# Editing a minibinder against a gp53-like tail fiber protein

The target is the putative tail fiber protein gp53-like C-terminal domain-containing protein from Enterobacteriaceae.

Target sequence: MTLTPVGNFNAQVLGGVTYYTHYYRVNFPRQFPNAQIATLATLASYSFSTQASMAGKSLATHRDTDSGTDVSRTRFTVAYTTPNLGETPTLHFEAIGY

Starting minibinder: RIYIIFGLYNLEKNMSPETKKYIKDIFRIVKVGKINLYYEKGIITKEEREWMIQTIDNMLKEQ

Predicted starting complex, target first:
Amino acid sequence: MTLTPVGNFNAQVLGGVTYYTHYYRVNFPRQFPNAQIATLATLASYSFSTQASMAGKSLATHRDTDSGTDVSRTRFTVAYTTPNLGETPTLHFEAIGY
Amino acid sequence: RIYIIFGLYNLEKNMSPETKKYIKDIFRIVKVGKINLYYEKGIITKEEREWMIQTIDNMLKEQ
């Protein structure tokens, strides 16, 4: 599909709560002809019952680069931290490329 | 040429089909509106506009 797990999660205990950082590749629905320039992503909640559950969750984005620009054409990676092991995020994103 | 890809991924599975449709419809209205503004301002070409809108529609079909 559009979110692919990458590697293992990391766990950290803060204030008696275990937080899990998951890494997901986010595949674009269509690849850029040449390269990604930049991507912004945010966590989203679309129901009243899930708005309060956003506490303790965070998202960081990473533009995937390696020896070739072809990887950046197709995807970016997010680090999603949540107290809920194995949870996948609801994402909004905008990516600019050429 | 510059392209923008707009994504809305992983809507909650327990969300009703009616609510998913509403969210997808609003998402499309907002993003297509932005793309059309860029076209009207001469920032993007007709072909770039079509590329970006098709990409939104394909993405939303799969959600």

All structures and binding changes described here are computational predictions, unconfirmed by measurement.

## Variant 1: I5→M

The short version for I5→M: predicted binding is far worse than for the starting design, our first parent. In the binder's first strand, I5 rests against target F28, P29 and F32 and makes a backbone hydrogen bond with target A95. With methionine, the binder has no reliable placement on the target. A longer, more flexible side chain may fit this hydrophobic patch poorly.

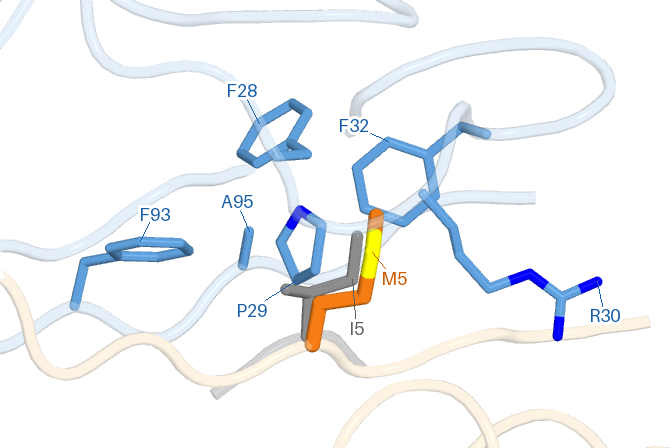
I5→M, with the old side chain in gray, the new one in orange, and target F28, P29, R30, F32, F93 and A95 in blue. Only one of the repeated predictions is pictured each time, with dashes for its possible hydrogen bonds; the description keeps to bonds found in a majority of the models.

## Variant 2: I23→L

If we introduce I23→L in the binder's first helix, we can expect looser binding than the parent's. Both side chains lie against target Y46. They are equal in size and differ in where they branch, and the contacts do not explain the loss.

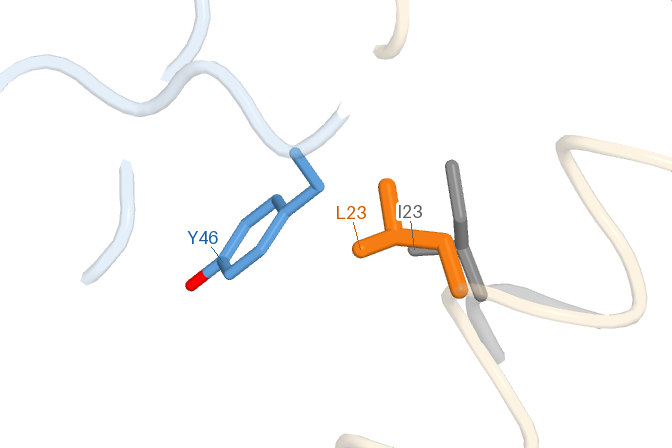
I23→L beside target Y46.

## Variant 3: G7→S

Engagement of the target by the G7→S variant is predicted to wane sharply. The parent's G7, in the first strand, forms a backbone hydrogen bond with target F93, whereas serine yields no convincing complex. Glycine has no side chain, so there may be too little room here for even a small one.

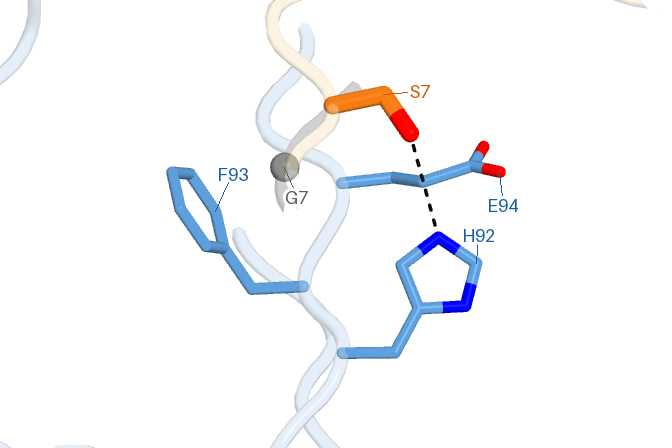
G7→S with target H92, F93 and E94.

## Variant 4: Y9→M

Relative to the parent, Y9→M is predicted to bind worse. Binder Y9, also in the first strand, touches target T2, V26 and F93 and hydrogen bonds to the backbone of target N27.

Methionine keeps that packing and a backbone bond with target L91, and adds packing against target M1, L3 and L91. Elsewhere, binder I4, I5 and M59 gain contacts with target I96, F93 and M1, respectively. The bond to target N27 disappears, however, and may be worth more than all the added packing.

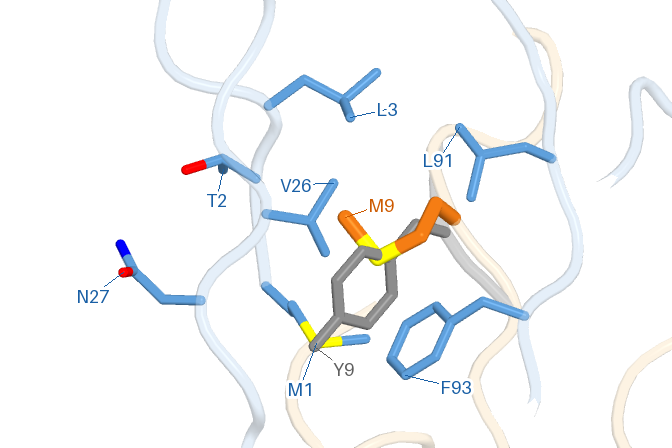
Y9→M among target M1, T2, L3, V26, N27, L91 and F93.

## Variant 5: R1→N

R1→N appears beneficial to predicted binding, and this variant becomes the parent. At the binder's N-terminus, arginine and asparagine alike only graze target G97 and Y98. The edit swaps a long, positive side chain for a short, neutral one, but no new contact accounts for the gain.

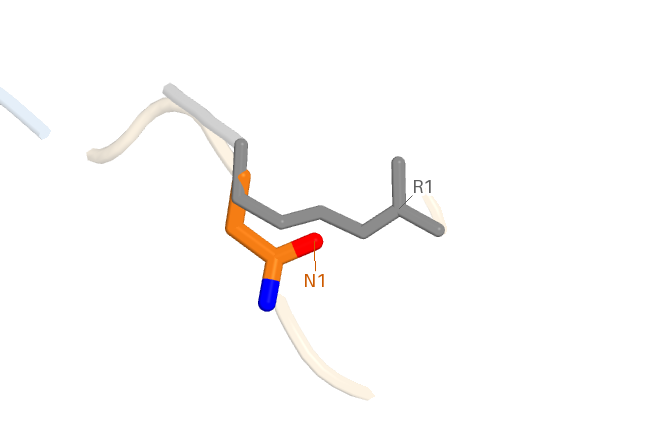
R1→N, with no target residue near enough to be drawn.

## Variant 6: Y9→F

The short version for Y9→F: much worse binding is expected than for the new parent. Phenylalanine retains contact with target V26 and F93 and the backbone bond with target L91, while trading target L3 for M1 and T2. Lacking the hydroxyl, it loses the bond to target N27. Target R30 also loses a hydrogen bond with binder Q54 and gains one with the backbone of binder W51.

Both replacements for Y9 give up the N27 bond, which suggests that hydrophobic bulk alone is not enough here, even as an aromatic ring.

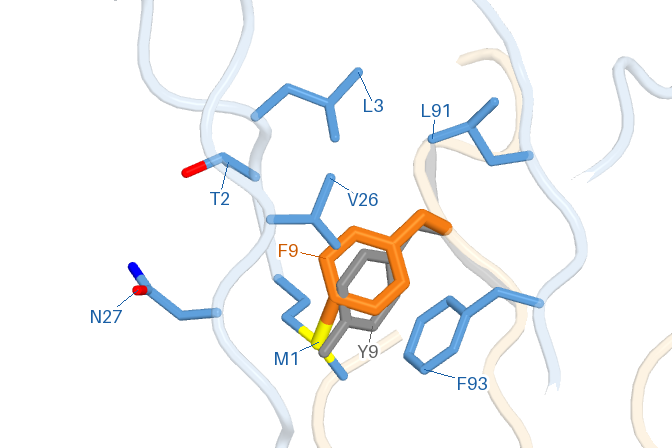
Y9→F among target M1, T2, L3, V26, N27, L91 and F93.

## Variant 7: I4→L

If we introduce I4→L in the first strand, modelled binding loosens. Either residue sits against target I96, and binder Y3 even gains a contact with target Y98, so the contacts offer no clear cause. Isoleucine branches at its β-carbon, a shape that favors strands, and leucine may support this strand less well.

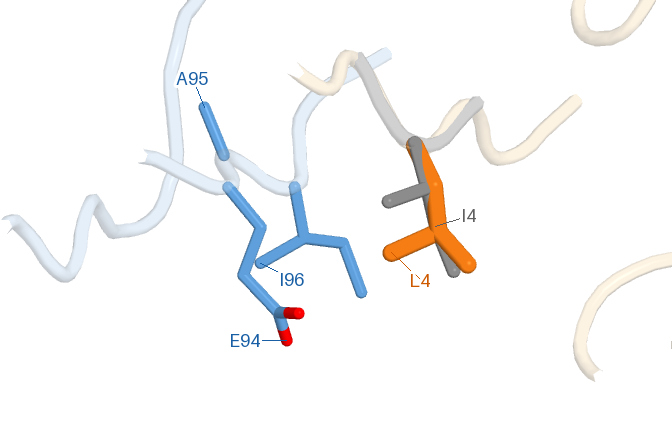
I4→L next to target E94, A95 and I96.

## Variant 8: F6→R

Predicted engagement of the target falls steeply in the F6→R variant. The parent's F6, midway along the first strand, leans on target E94. Arginine could in principle pair with that glutamate, yet no dependable bound arrangement emerges. Binder K31 and K34 already form salt bridges with it, so a third positive charge may be a poor exchange for the ring's packing.

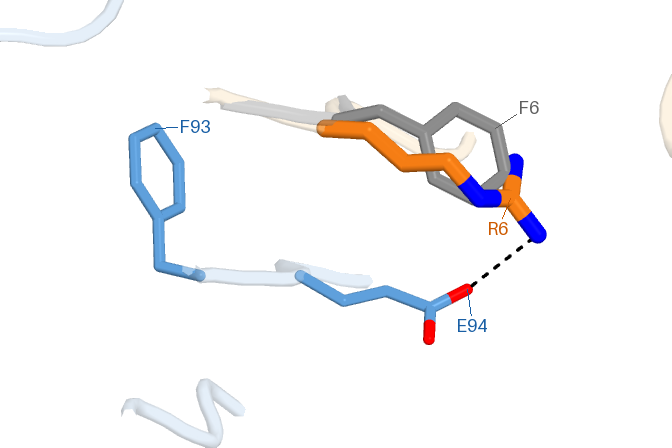
F6→R with target F93 and E94.

## Variant 9: I23→V

Relative to the parent, I23→V is expected to bind about the same. Valine is one carbon smaller but still reaches target Y46 from the first helix, so that carbon seems dispensable. The parent keeps I23.

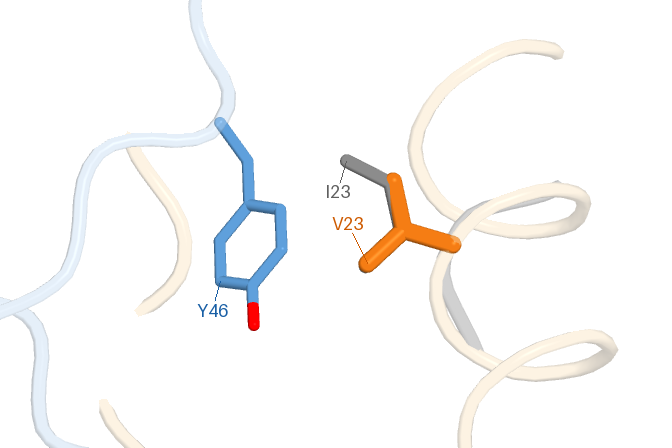
I23→V beside target Y46.

## Variant 10: N1→Y

N1→Y appears detrimental to computed binding. Like the parent's asparagine, tyrosine at the N-terminus makes only glancing contact with target G97 and Y98. Asparagine has now fared better than two larger residues, for reasons the contacts do not reveal.

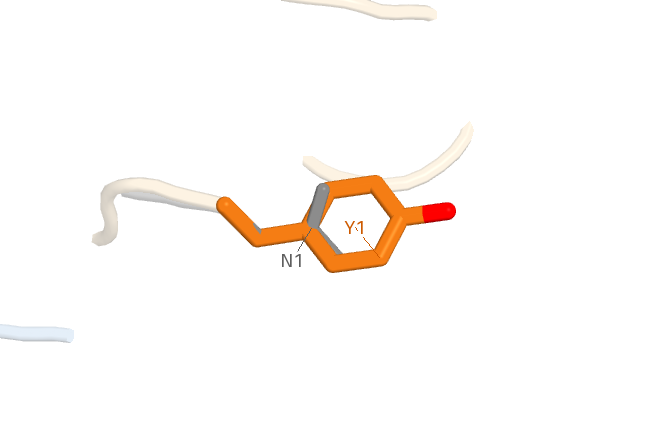
N1→Y, with no target residue close enough to appear.

## Variant 11: I4→Y

The short version for I4→Y: the prediction is weaker binding than the parent's. Tyrosine preserves the contact with target I96 and extends to target E94, but farther along the strand binder L8 loses touch with target H92. As with leucine, giving up β-branching may matter, and the bulky ring may also shift the strand.

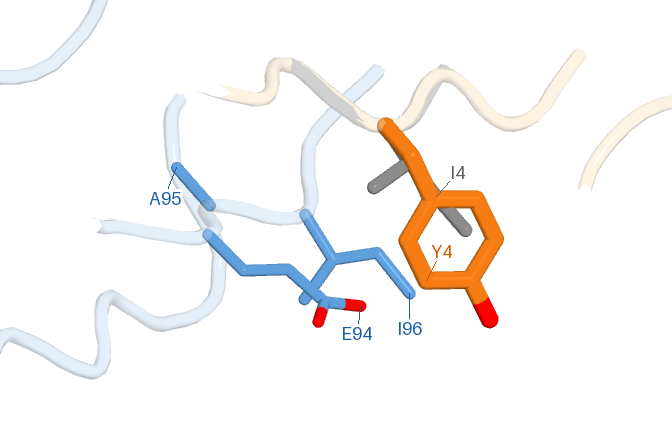
I4→Y next to target E94, A95 and I96.

## Variant 12: I5→W

If we introduce I5→W, we can expect far looser binding. The parent's isoleucine nestles among target F28, P29 and F32, with its backbone bonded to target A95, but the tryptophan variant cannot be placed with confidence. Together with the methionine result, this suggests that the patch selects for compact shape as well as hydrophobicity.

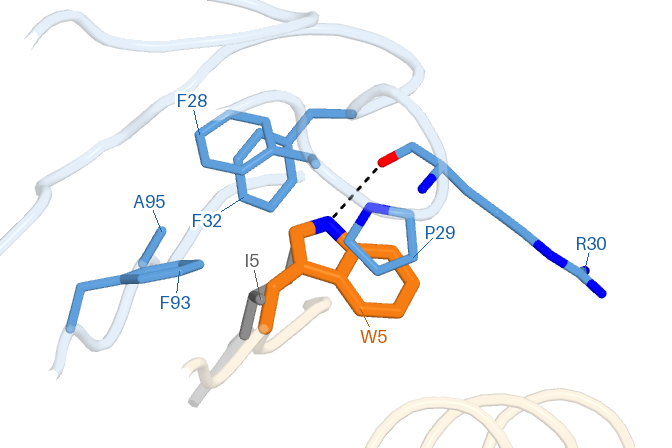
I5→W with target F28, P29, R30, F32, F93 and A95.

## Variant 13: K34→E

Engagement of the target by the K34→E variant is predicted to wane. From the binder's first helix, K34 forms a salt bridge with target E94, while glutamate finds no lasting partner on the target. The likely cost is the lost bridge, perhaps compounded by repulsion between two negative charges.

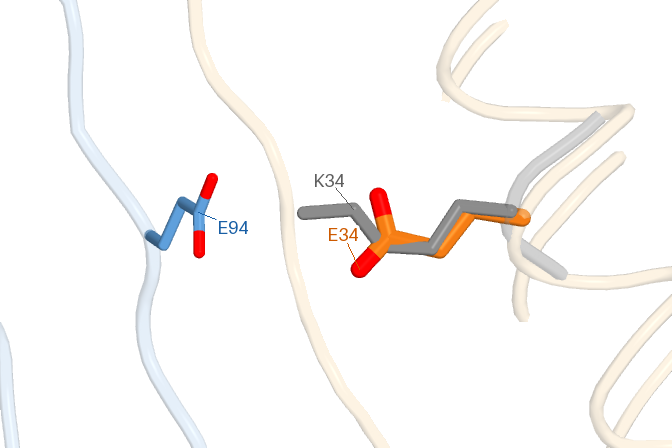
K34→E and target E94.

## Variant 14: I23→L with N1 in place

Relative to the parent, which now carries N1, I23→L is again predicted to bind worse. Leucine still touches target Y46, as isoleucine does. The penalty thus appears in two backgrounds, with no lost contact to explain it.

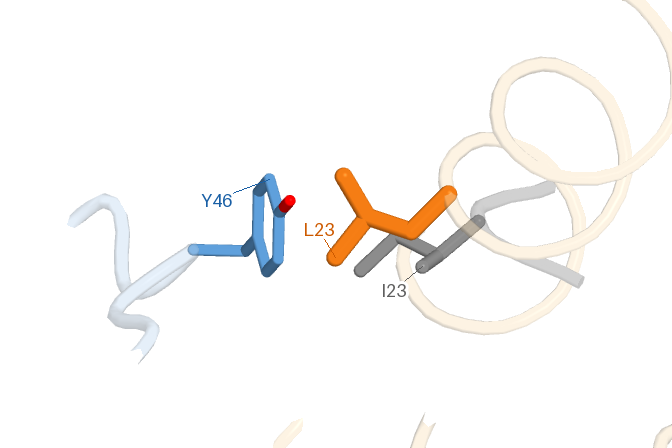
I23→L alongside target Y46.

## Variant 15: Y3→L

Y3→L appears harmful to modelled binding. Early in the first strand, leucine keeps tyrosine's contacts with target F32 and P33 and its backbone bond with target G97. Elsewhere, binder Q54 loses its hydrogen bond to target R30. That loss may contribute, or a flat ring may simply cover the target's phenylalanine and proline better.

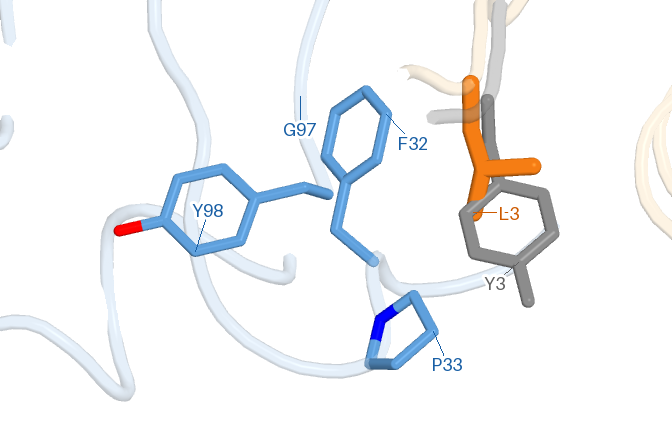
Y3→L with target F32, P33, G97 and Y98.

## Variant 16: I4→F

The short version for I4→F: worse binding is predicted. Phenylalanine meets target I96 as the parent's isoleucine does. Binder K31 gains a hydrogen bond to target H92, and the backbone of binder W51 gains one to target R30, but binder L8 again parts from H92. All three replacements for I4 lack β-branching, which strengthens the inference that this strand position prefers it.

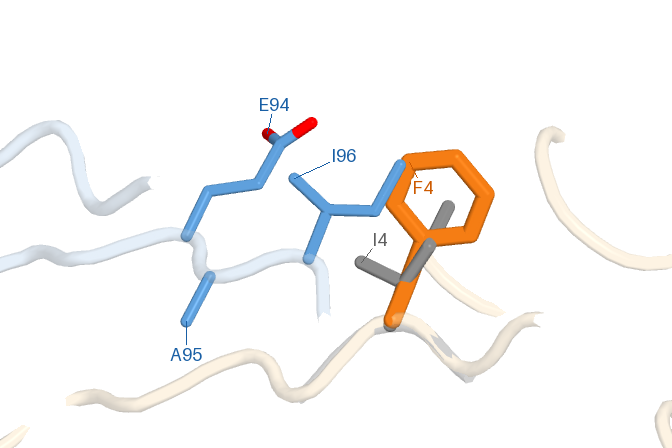
I4→F next to target E94, A95 and I96.

## Variant 17: I23→K

If we introduce I23→K, predicted binding holds about steady, and the parent stays as it is. Lysine gives up isoleucine's contact with target Y46 and makes no persistent one in its place. That contact therefore seems optional for this helix position, and leucine's penalty probably has another source.

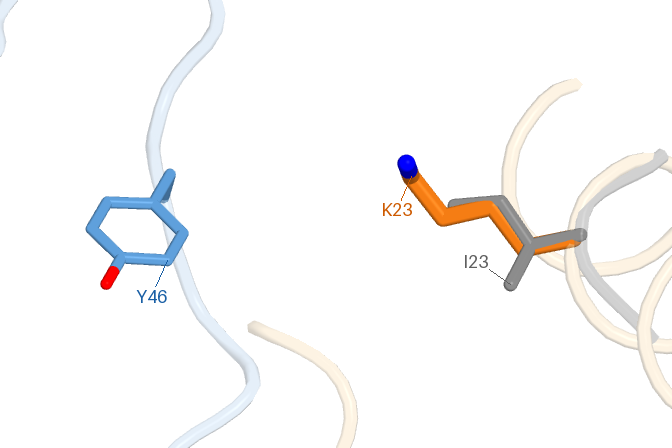
I23→K and target Y46.

## Variant 18: Q54→E

Engagement of the target by the Q54→E variant is predicted to intensify, making it the new parent. In the binder's second helix, Q54 hydrogen bonds to target R30, and glutamate turns that link into a salt bridge. Because the two side chains are nearly the same shape, the edit plausibly adds charge attraction without disturbing the fit.

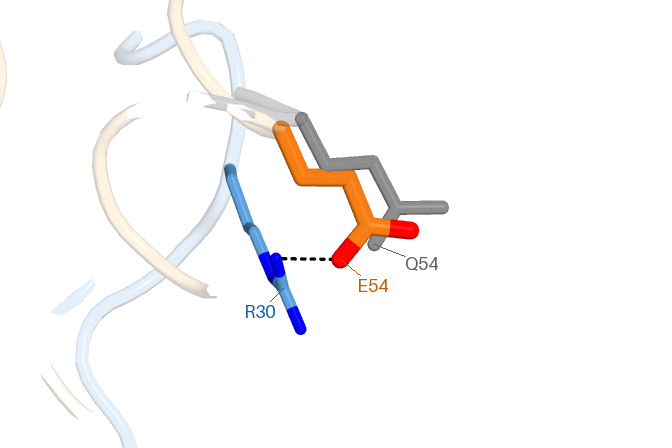
Q54→E and target R30.

## Variant 19: F27→Q

Relative to the parent, F27→Q is expected to bind far worse. Binder F27, in the first helix, has no sustained contact with the target, yet glutamine leaves the complex without a trustworthy structure. The effect is presumably indirect: the ring may brace the binder's own fold in a way that a polar side chain cannot.

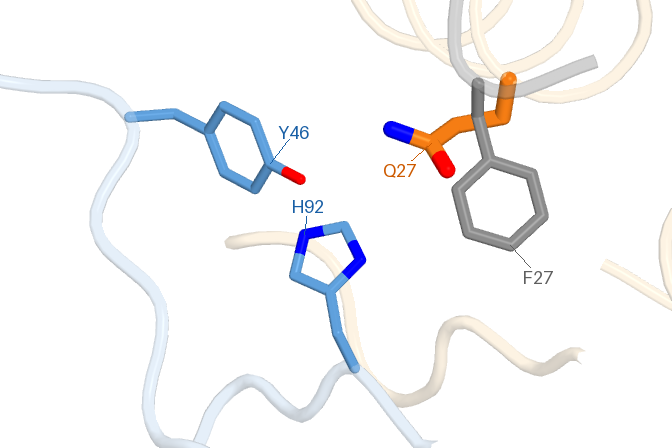
F27→Q with target Y46 and H92.

## The final design: R1→N and Q54→E

The best design carries R1→N and Q54→E. It is predicted to bind better than the starting design, with a confidently modelled interface.

Final sequence: NIYIIFGLYNLEKNMSPETKKYIKDIFRIVKVGKINLYYEKGIITKEEREWMIETIDNMLKEQ

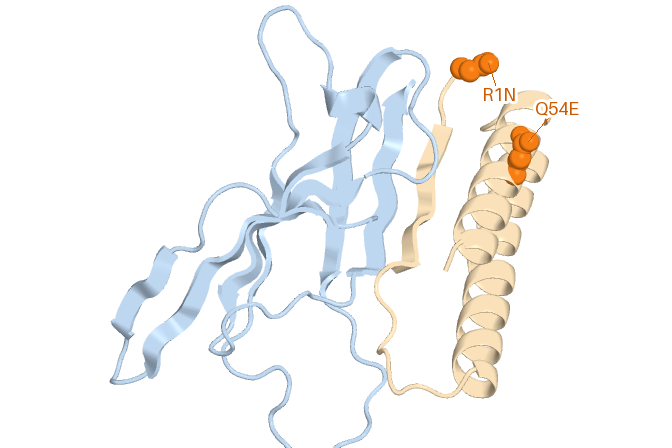
The whole final complex, with the target in pale blue, the binder in pale orange, and the side chains from R1→N and Q54→E as orange spheres.

## What this target wants from a binder

The predictions favor a binder strand whose residues 3, 5, 7 and 9 pair through their backbones with target G97, A95, F93 and L91. Along it, they favor aromatic rings at 3 and 6, β-branched isoleucines at 4 and 5, glycine at 7, and a tyrosine at 9 that can hydrogen bond to the backbone of target N27.

From the helices, they favor complementary charges, with binder K31 and K34 facing target E94 and binder E54 facing target R30. Binder position 23 accepts isoleucine, valine or lysine, though leucine fares worse, and asparagine is the best of the residues tried at position 1.

The changes most worth avoiding in the binder, by these predictions, are a longer or bulkier residue at 5, arginine at 6, a side chain at 7, loss of the hydroxyl at 9, and a polar replacement for F27. A negative charge at 34 is also disfavored. Extra contacts alone do not ensure better predicted binding, and the one gain with a visible explanation comes from adding a complementary charge to a contact already in place.